Engineer: The target is the phage gp6-like head-tail connector protein from Enterobacterales: MTDFVTLKEVKDHLRRYIDEENDWLEDTISDASATVLDYVKGHRDEFIDEKGELIEGAALRRVRRGTLALIAVLDRIRAGEDKTAFPDGDLPFSVKAILRTLHVPTII

The starting design is a 70-residue minibinder: SRALRNLIEANVDALVMGYDEFDSREEVKEAFRRAMRELGVPEEEIERYERVIDREIEEIERRRRRRRSQ

How does it sit?

Analyst: All the structures and outcomes here are computed, and none has been checked by experiment. The binder's first helix lies along the target: E9 and D13 form salt bridges with target R76, A10 rests on V73 and R76, N11 hydrogen-bonds to F93 and S94, and M17 meets H13 and A69. Binder E21 pairs with target R62, and loop residue F22 lies against A97, I98 and R100. From the second helix, E27 pairs with target R100, while F32, A35 and M36 gather around target F93.

Engineer: Take that as the template, our best design so far. Does the replacement N11H tend to improve or spoil binding?

Analyst: It is predicted to spoil it badly. N11 hydrogen-bonds to the backbone of target F93 and S94, and with histidine no reliable pose emerges. The rigid ring probably cannot reproduce that geometry.

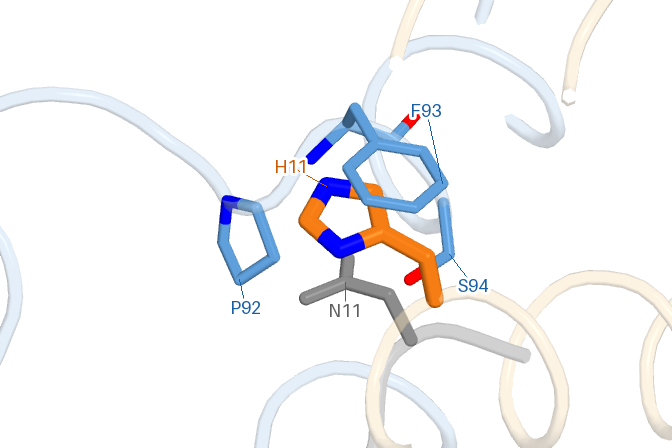
N11H, overlaid on the template's pose, beside target P92, F93 and S94, with the old side chain gray, the new one orange and target residues blue. Dashes in these pictures mark polar contacts in a single prediction; only those that persist from model to model count as bonds in the text.

Engineer: Should I expect N6E to leave binding intact, or change it?

Analyst: Expect it to stay about the same. N6, in the first helix, only grazes target R76, I77 and G80. Glutamate makes a salt bridge with R76, and binder E21 gains one with R61, yet these bring no clear benefit. We keep N6.

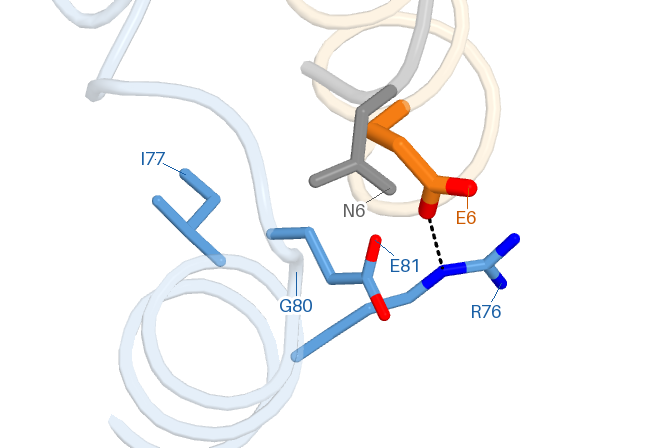
N6E near target R76, I77, G80 and E81.

Engineer: True or false: with M36A, the binder no longer binds as well as the template.

Analyst: False; it is predicted to bind better. Alanine gives up methionine's contact with target F93, but binder L39 now meets that ring. Trimming the side chain may let the second helix settle more comfortably. M36A enters the template.

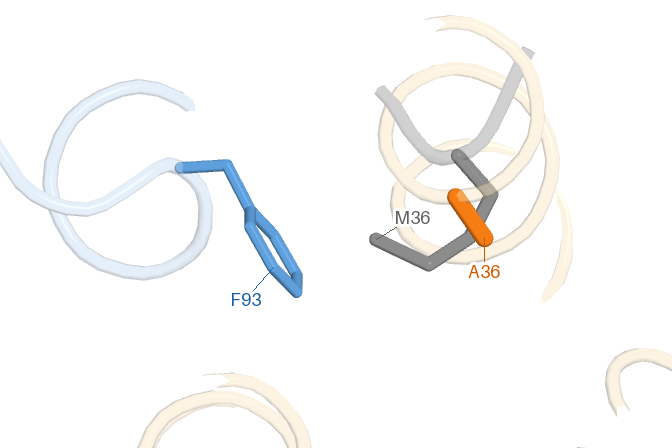
M36A beside target F93.

Engineer: If L7E/A10L were built, would it beat the template?

Analyst: Probably not; it is predicted to fall far short. L7 lies against target F86, whereas glutamate only brushes T84, P87 and F93. L10 keeps alanine's partners, V73 and R76, and binder I8 takes over from L15 on F93. Lost hydrophobic contact or crowding at position 10 could each be responsible.

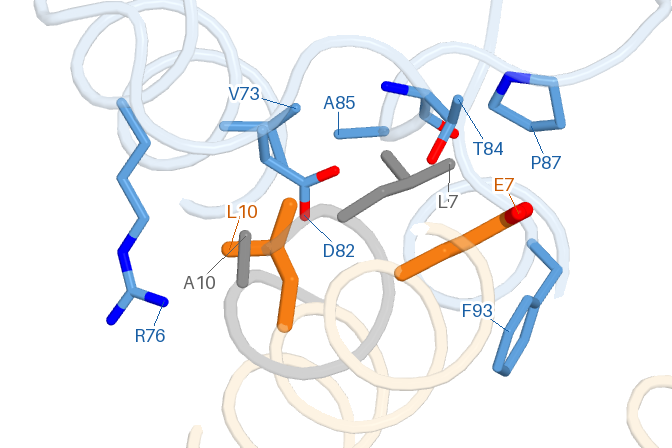
L7E/A10L among target V73, R76, T84, P87 and F93.

Engineer: Does F32Q/A35G leave affinity intact?

Analyst: No, predicted affinity increases. Both second-helix positions go from resting on target F93 to hardly touching it, while binder I8 gains contact with the ring. Less bulk here may suit F93, though neither replacement can be credited alone. Both are carried forward.

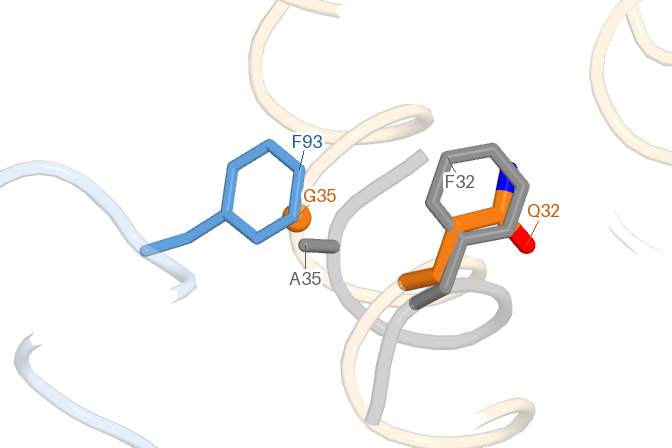
F32Q/A35G around target F93.

Engineer: Does A10M tend to help or hurt?

Analyst: The prediction is that it hurts. Methionine touches target V73 and R76 just as alanine does, but binder E9 loses its salt bridge with R76. Together with the leucine variant, this suggests there is little spare room at position 10.

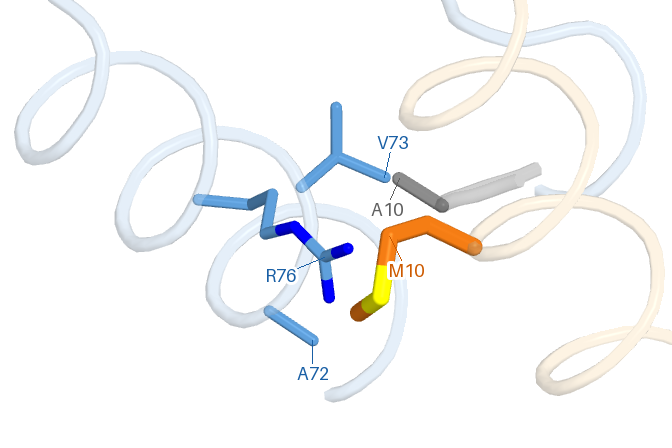
A10M facing target A72, V73 and R76.

Engineer: Should I expect L15W to change binding?

Analyst: Yes, expect a large change for the worse. L15, in the first helix, sits against target S94, and the tryptophan variant has no dependable pose. The large indole ring may simply not fit.

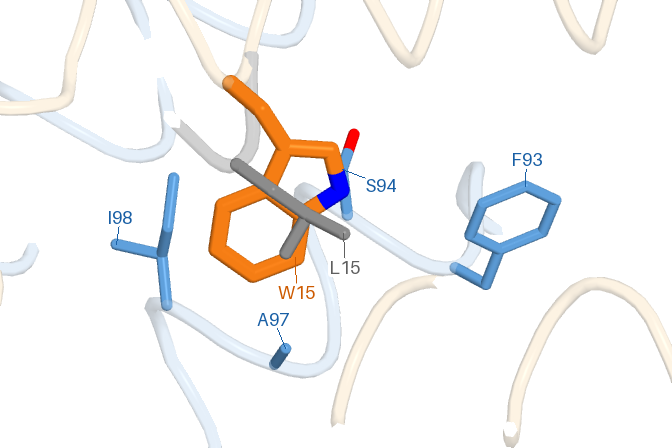
L15W near target F93, S94, A97 and I98.

Engineer: True or false: N11L/G35A binds less well than the template.

Analyst: True, and by a wide predicted margin. The binder adopts a different pose, with L11 on target A97 and I98 and A35 on F93 and S94. Leucine's side chain cannot make asparagine's hydrogen bonds, a plausible cause, though this round cannot separate the replacements.

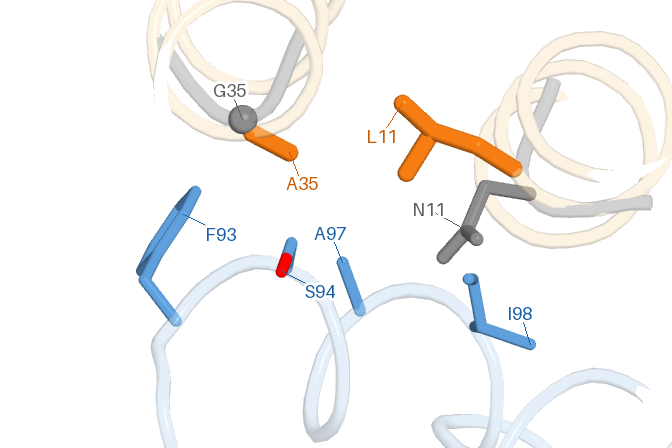
N11L/G35A, with the two binders superimposed, near target F93, S94, A97 and I98.

Engineer: Would R2L beat the template?

Analyst: Probably not; they are predicted to be even. At the start of the first helix, neither arginine nor leucine holds a lasting contact with the target. R2 stays.

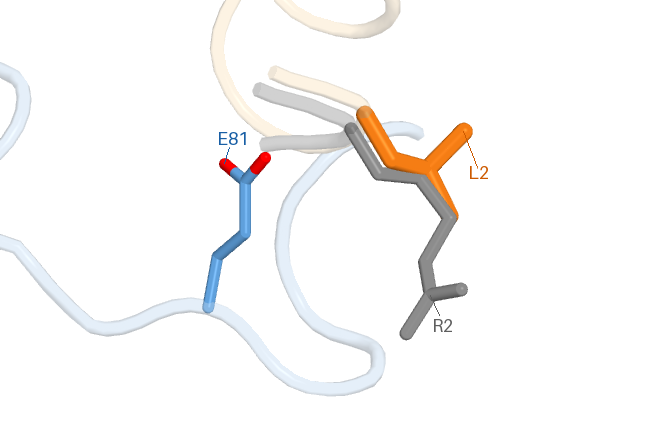
R2L with target E81.

Engineer: Does N6E/G35A leave affinity intact?

Analyst: No, predicted affinity drops sharply. E6 only skims target R76, without its earlier salt bridge, and A35 rests on F93 again. N6E was neutral before, which casts suspicion on the added methyl at 35. But that was a different template, one that itself had A35, so the cause remains uncertain.

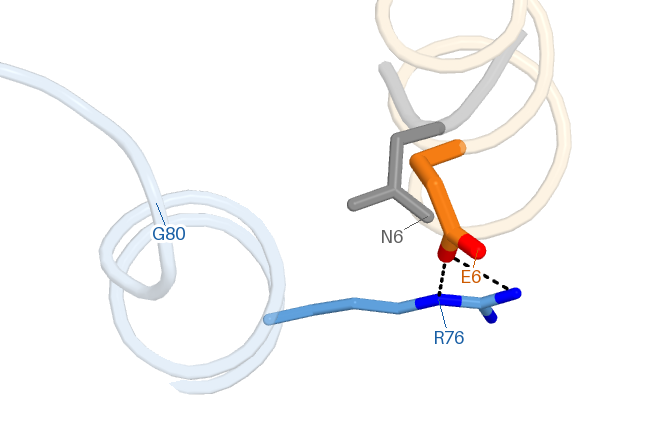
N6E near target R76 and G80.

Engineer: Does N11L alone tend to improve or spoil binding?

Analyst: It spoils predicted binding severely. The hydrogen bonds to target F93 and S94 disappear, the pose shifts, and leucine makes only glancing contact with S94, A97 and I98. So N11L can do great damage without G35A.

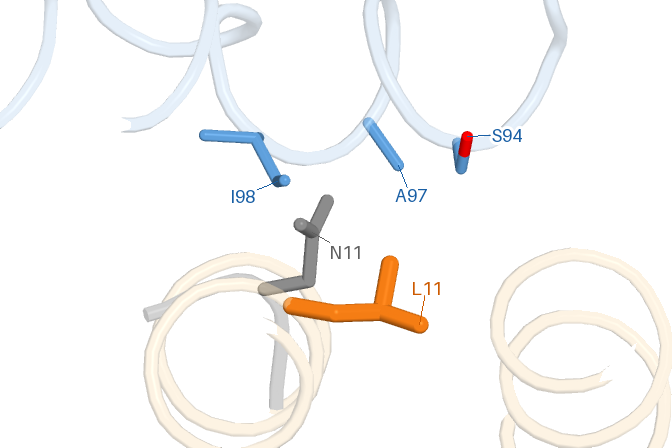
N11L, with the two binders superimposed, near target S94, A97 and I98.

Engineer: Should I expect L15V/E21Y to leave binding intact?

Analyst: No, expect it to be far worse, with no trustworthy pose. In the template, L15 meets target S94, while E21 has a salt bridge with R62, backbone hydrogen bonds with R62 and R100, and contact with R65 and I98. Tyrosine removes a negative charge among arginines, and valine is shorter and less helix-friendly than leucine. Either could matter.

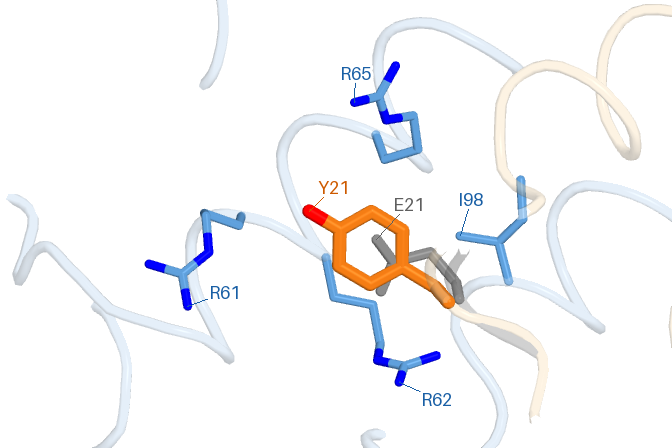
E21Y among target R61, R62, R65 and I98.

Engineer: True or false: D23R weakens binding.

Analyst: False; it is predicted to bind about as well. Loop residue D23 scarcely reaches target R100, and arginine finds no stable partner, which may be why reversing the charge matters so little. We keep D23.

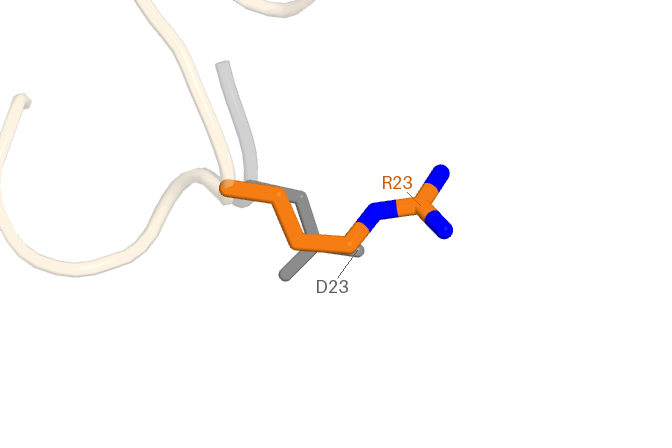
D23R, with no target residue near enough to draw.

Engineer: If N11V were built, would it beat the template?

Analyst: Probably not; the prediction puts it far behind, without a credible pose. Valine is close to asparagine in size, but its side chain cannot hydrogen-bond to target F93 and S94. Compactness alone seems insufficient.

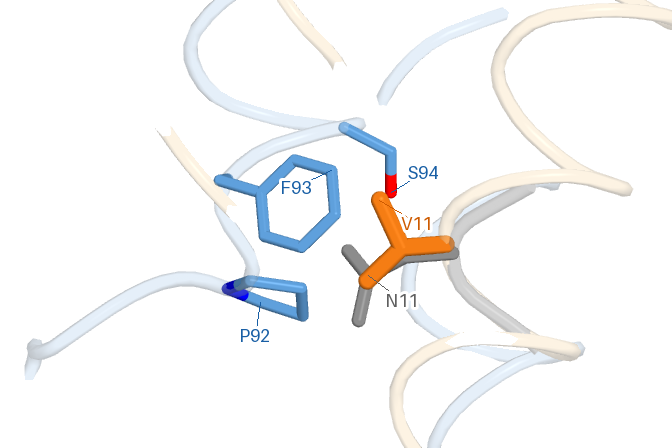
N11V, overlaid on the template's pose, beside target P92, F93 and S94.

Engineer: Does N11E/E50L leave affinity intact?

Analyst: No, predicted affinity rises. E11 keeps the hydrogen bonds to target F93 and S94 and also lies against P92. Binder M17 gains target L68, and Q32 settles on F93 as I8 leaves it. Position 50, in the third helix, has no lasting target contact either way. E11 is the likelier contributor, though it is not isolated. Like asparagine, and unlike histidine, leucine or valine, it offers a side-chain oxygen to accept hydrogen bonds. Both replacements join the template.

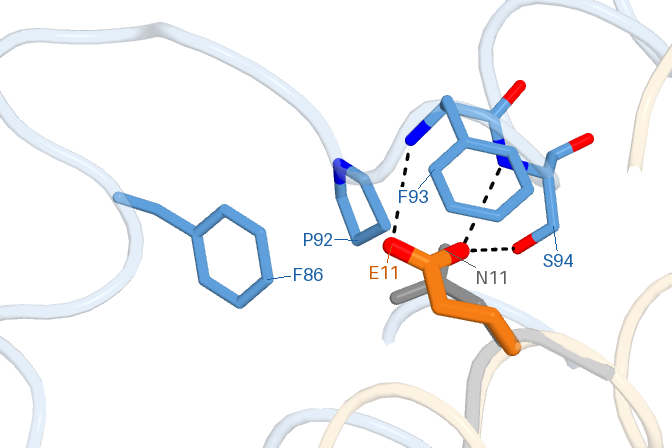
N11E beside target F86, P92, F93 and S94.

Engineer: Does N6L/A31F tend to improve or spoil binding?

Analyst: It is predicted to spoil it considerably. In this template N6 hydrogen-bonds to target R76, including its backbone, whereas leucine only grazes R76 and G80. In the second helix, A31 hardly touches F93 and A97, but phenylalanine presses on A97 and R100. The lost hydrogen bonds, the added bulk or both may be to blame.

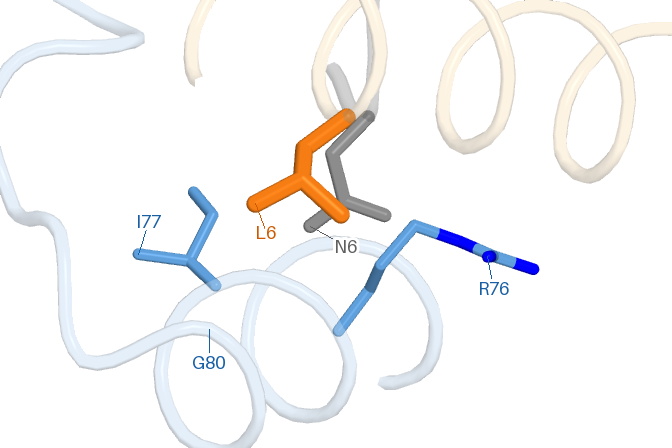
N6L near target R76, I77 and G80.

Engineer: Should I expect A3R/A14E to change binding?

Analyst: Expect little change. In the first helix, R3 just reaches target D82, where alanine had no partner. A14 only brushed the target, while E14 makes a salt bridge with R65, hydrogen-bonds to H13 and lies on A69 and A72. Binder I8 also regains F93. However, N6 and E9 lose their bonds to R76, and M17 leaves L68. Gains and losses seem to cancel, so the template stands.

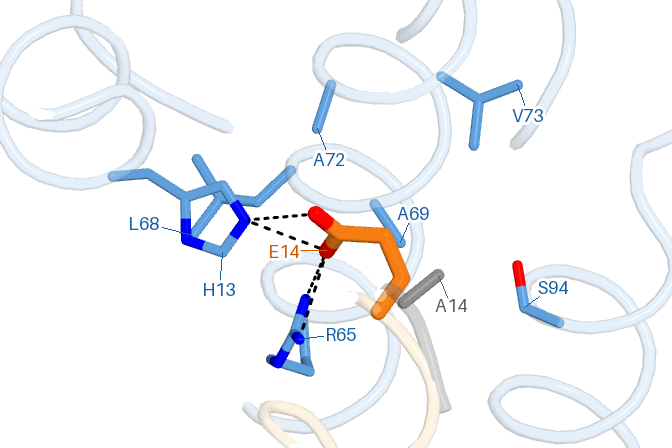
A14E among target H13, R65, A69 and A72.

Engineer: Which design is best overall?

Analyst: The one carrying N11E/F32Q/A35G/M36A/E50L, which has a confidently modelled interface and is predicted to bind far better than the start: SRALRNLIEAEVDALVMGYDEFDSREEVKEAQRRGARELGVPEEEIERYLRVIDREIEEIERRRRRRRSQ

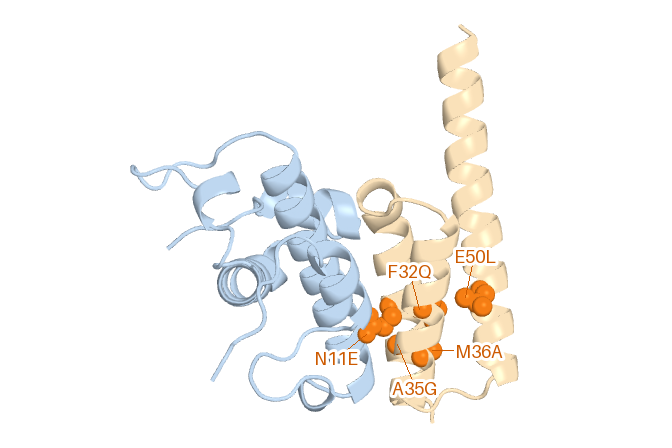
The final complex, with the target pale blue, the binder pale orange and the side chains that differ from the start as orange spheres.

Engineer: What does this target want from a binder?

Analyst: The predictions favor asparagine or glutamate at binder position 11, hydrogen-bonding to target F93 and S94. Around it they favor leucine at 7 against F86, a small alanine at 10 against V73 and R76, and leucine at 15 against S94. Binder M17 and F22 supply further hydrophobic contact, around target A69 and I98 respectively.

The target's arginines are met by polar and acidic side chains: N6, E9 and D13 at R76, E21 at R61 and R62, and E27 at R100. Extra salt bridges do not automatically help. Near target F93, the predictions favor a slimmer second helix, with Q32 and L39 touching the ring and small residues at 35 and 36.

They argue against histidine, leucine or valine at 11, and against extra bulk at 10 or 15. Charging position 7, enlarging 31 or 35, putting leucine at 6 and removing the acid at 21 also look risky, though each appears only alongside another replacement.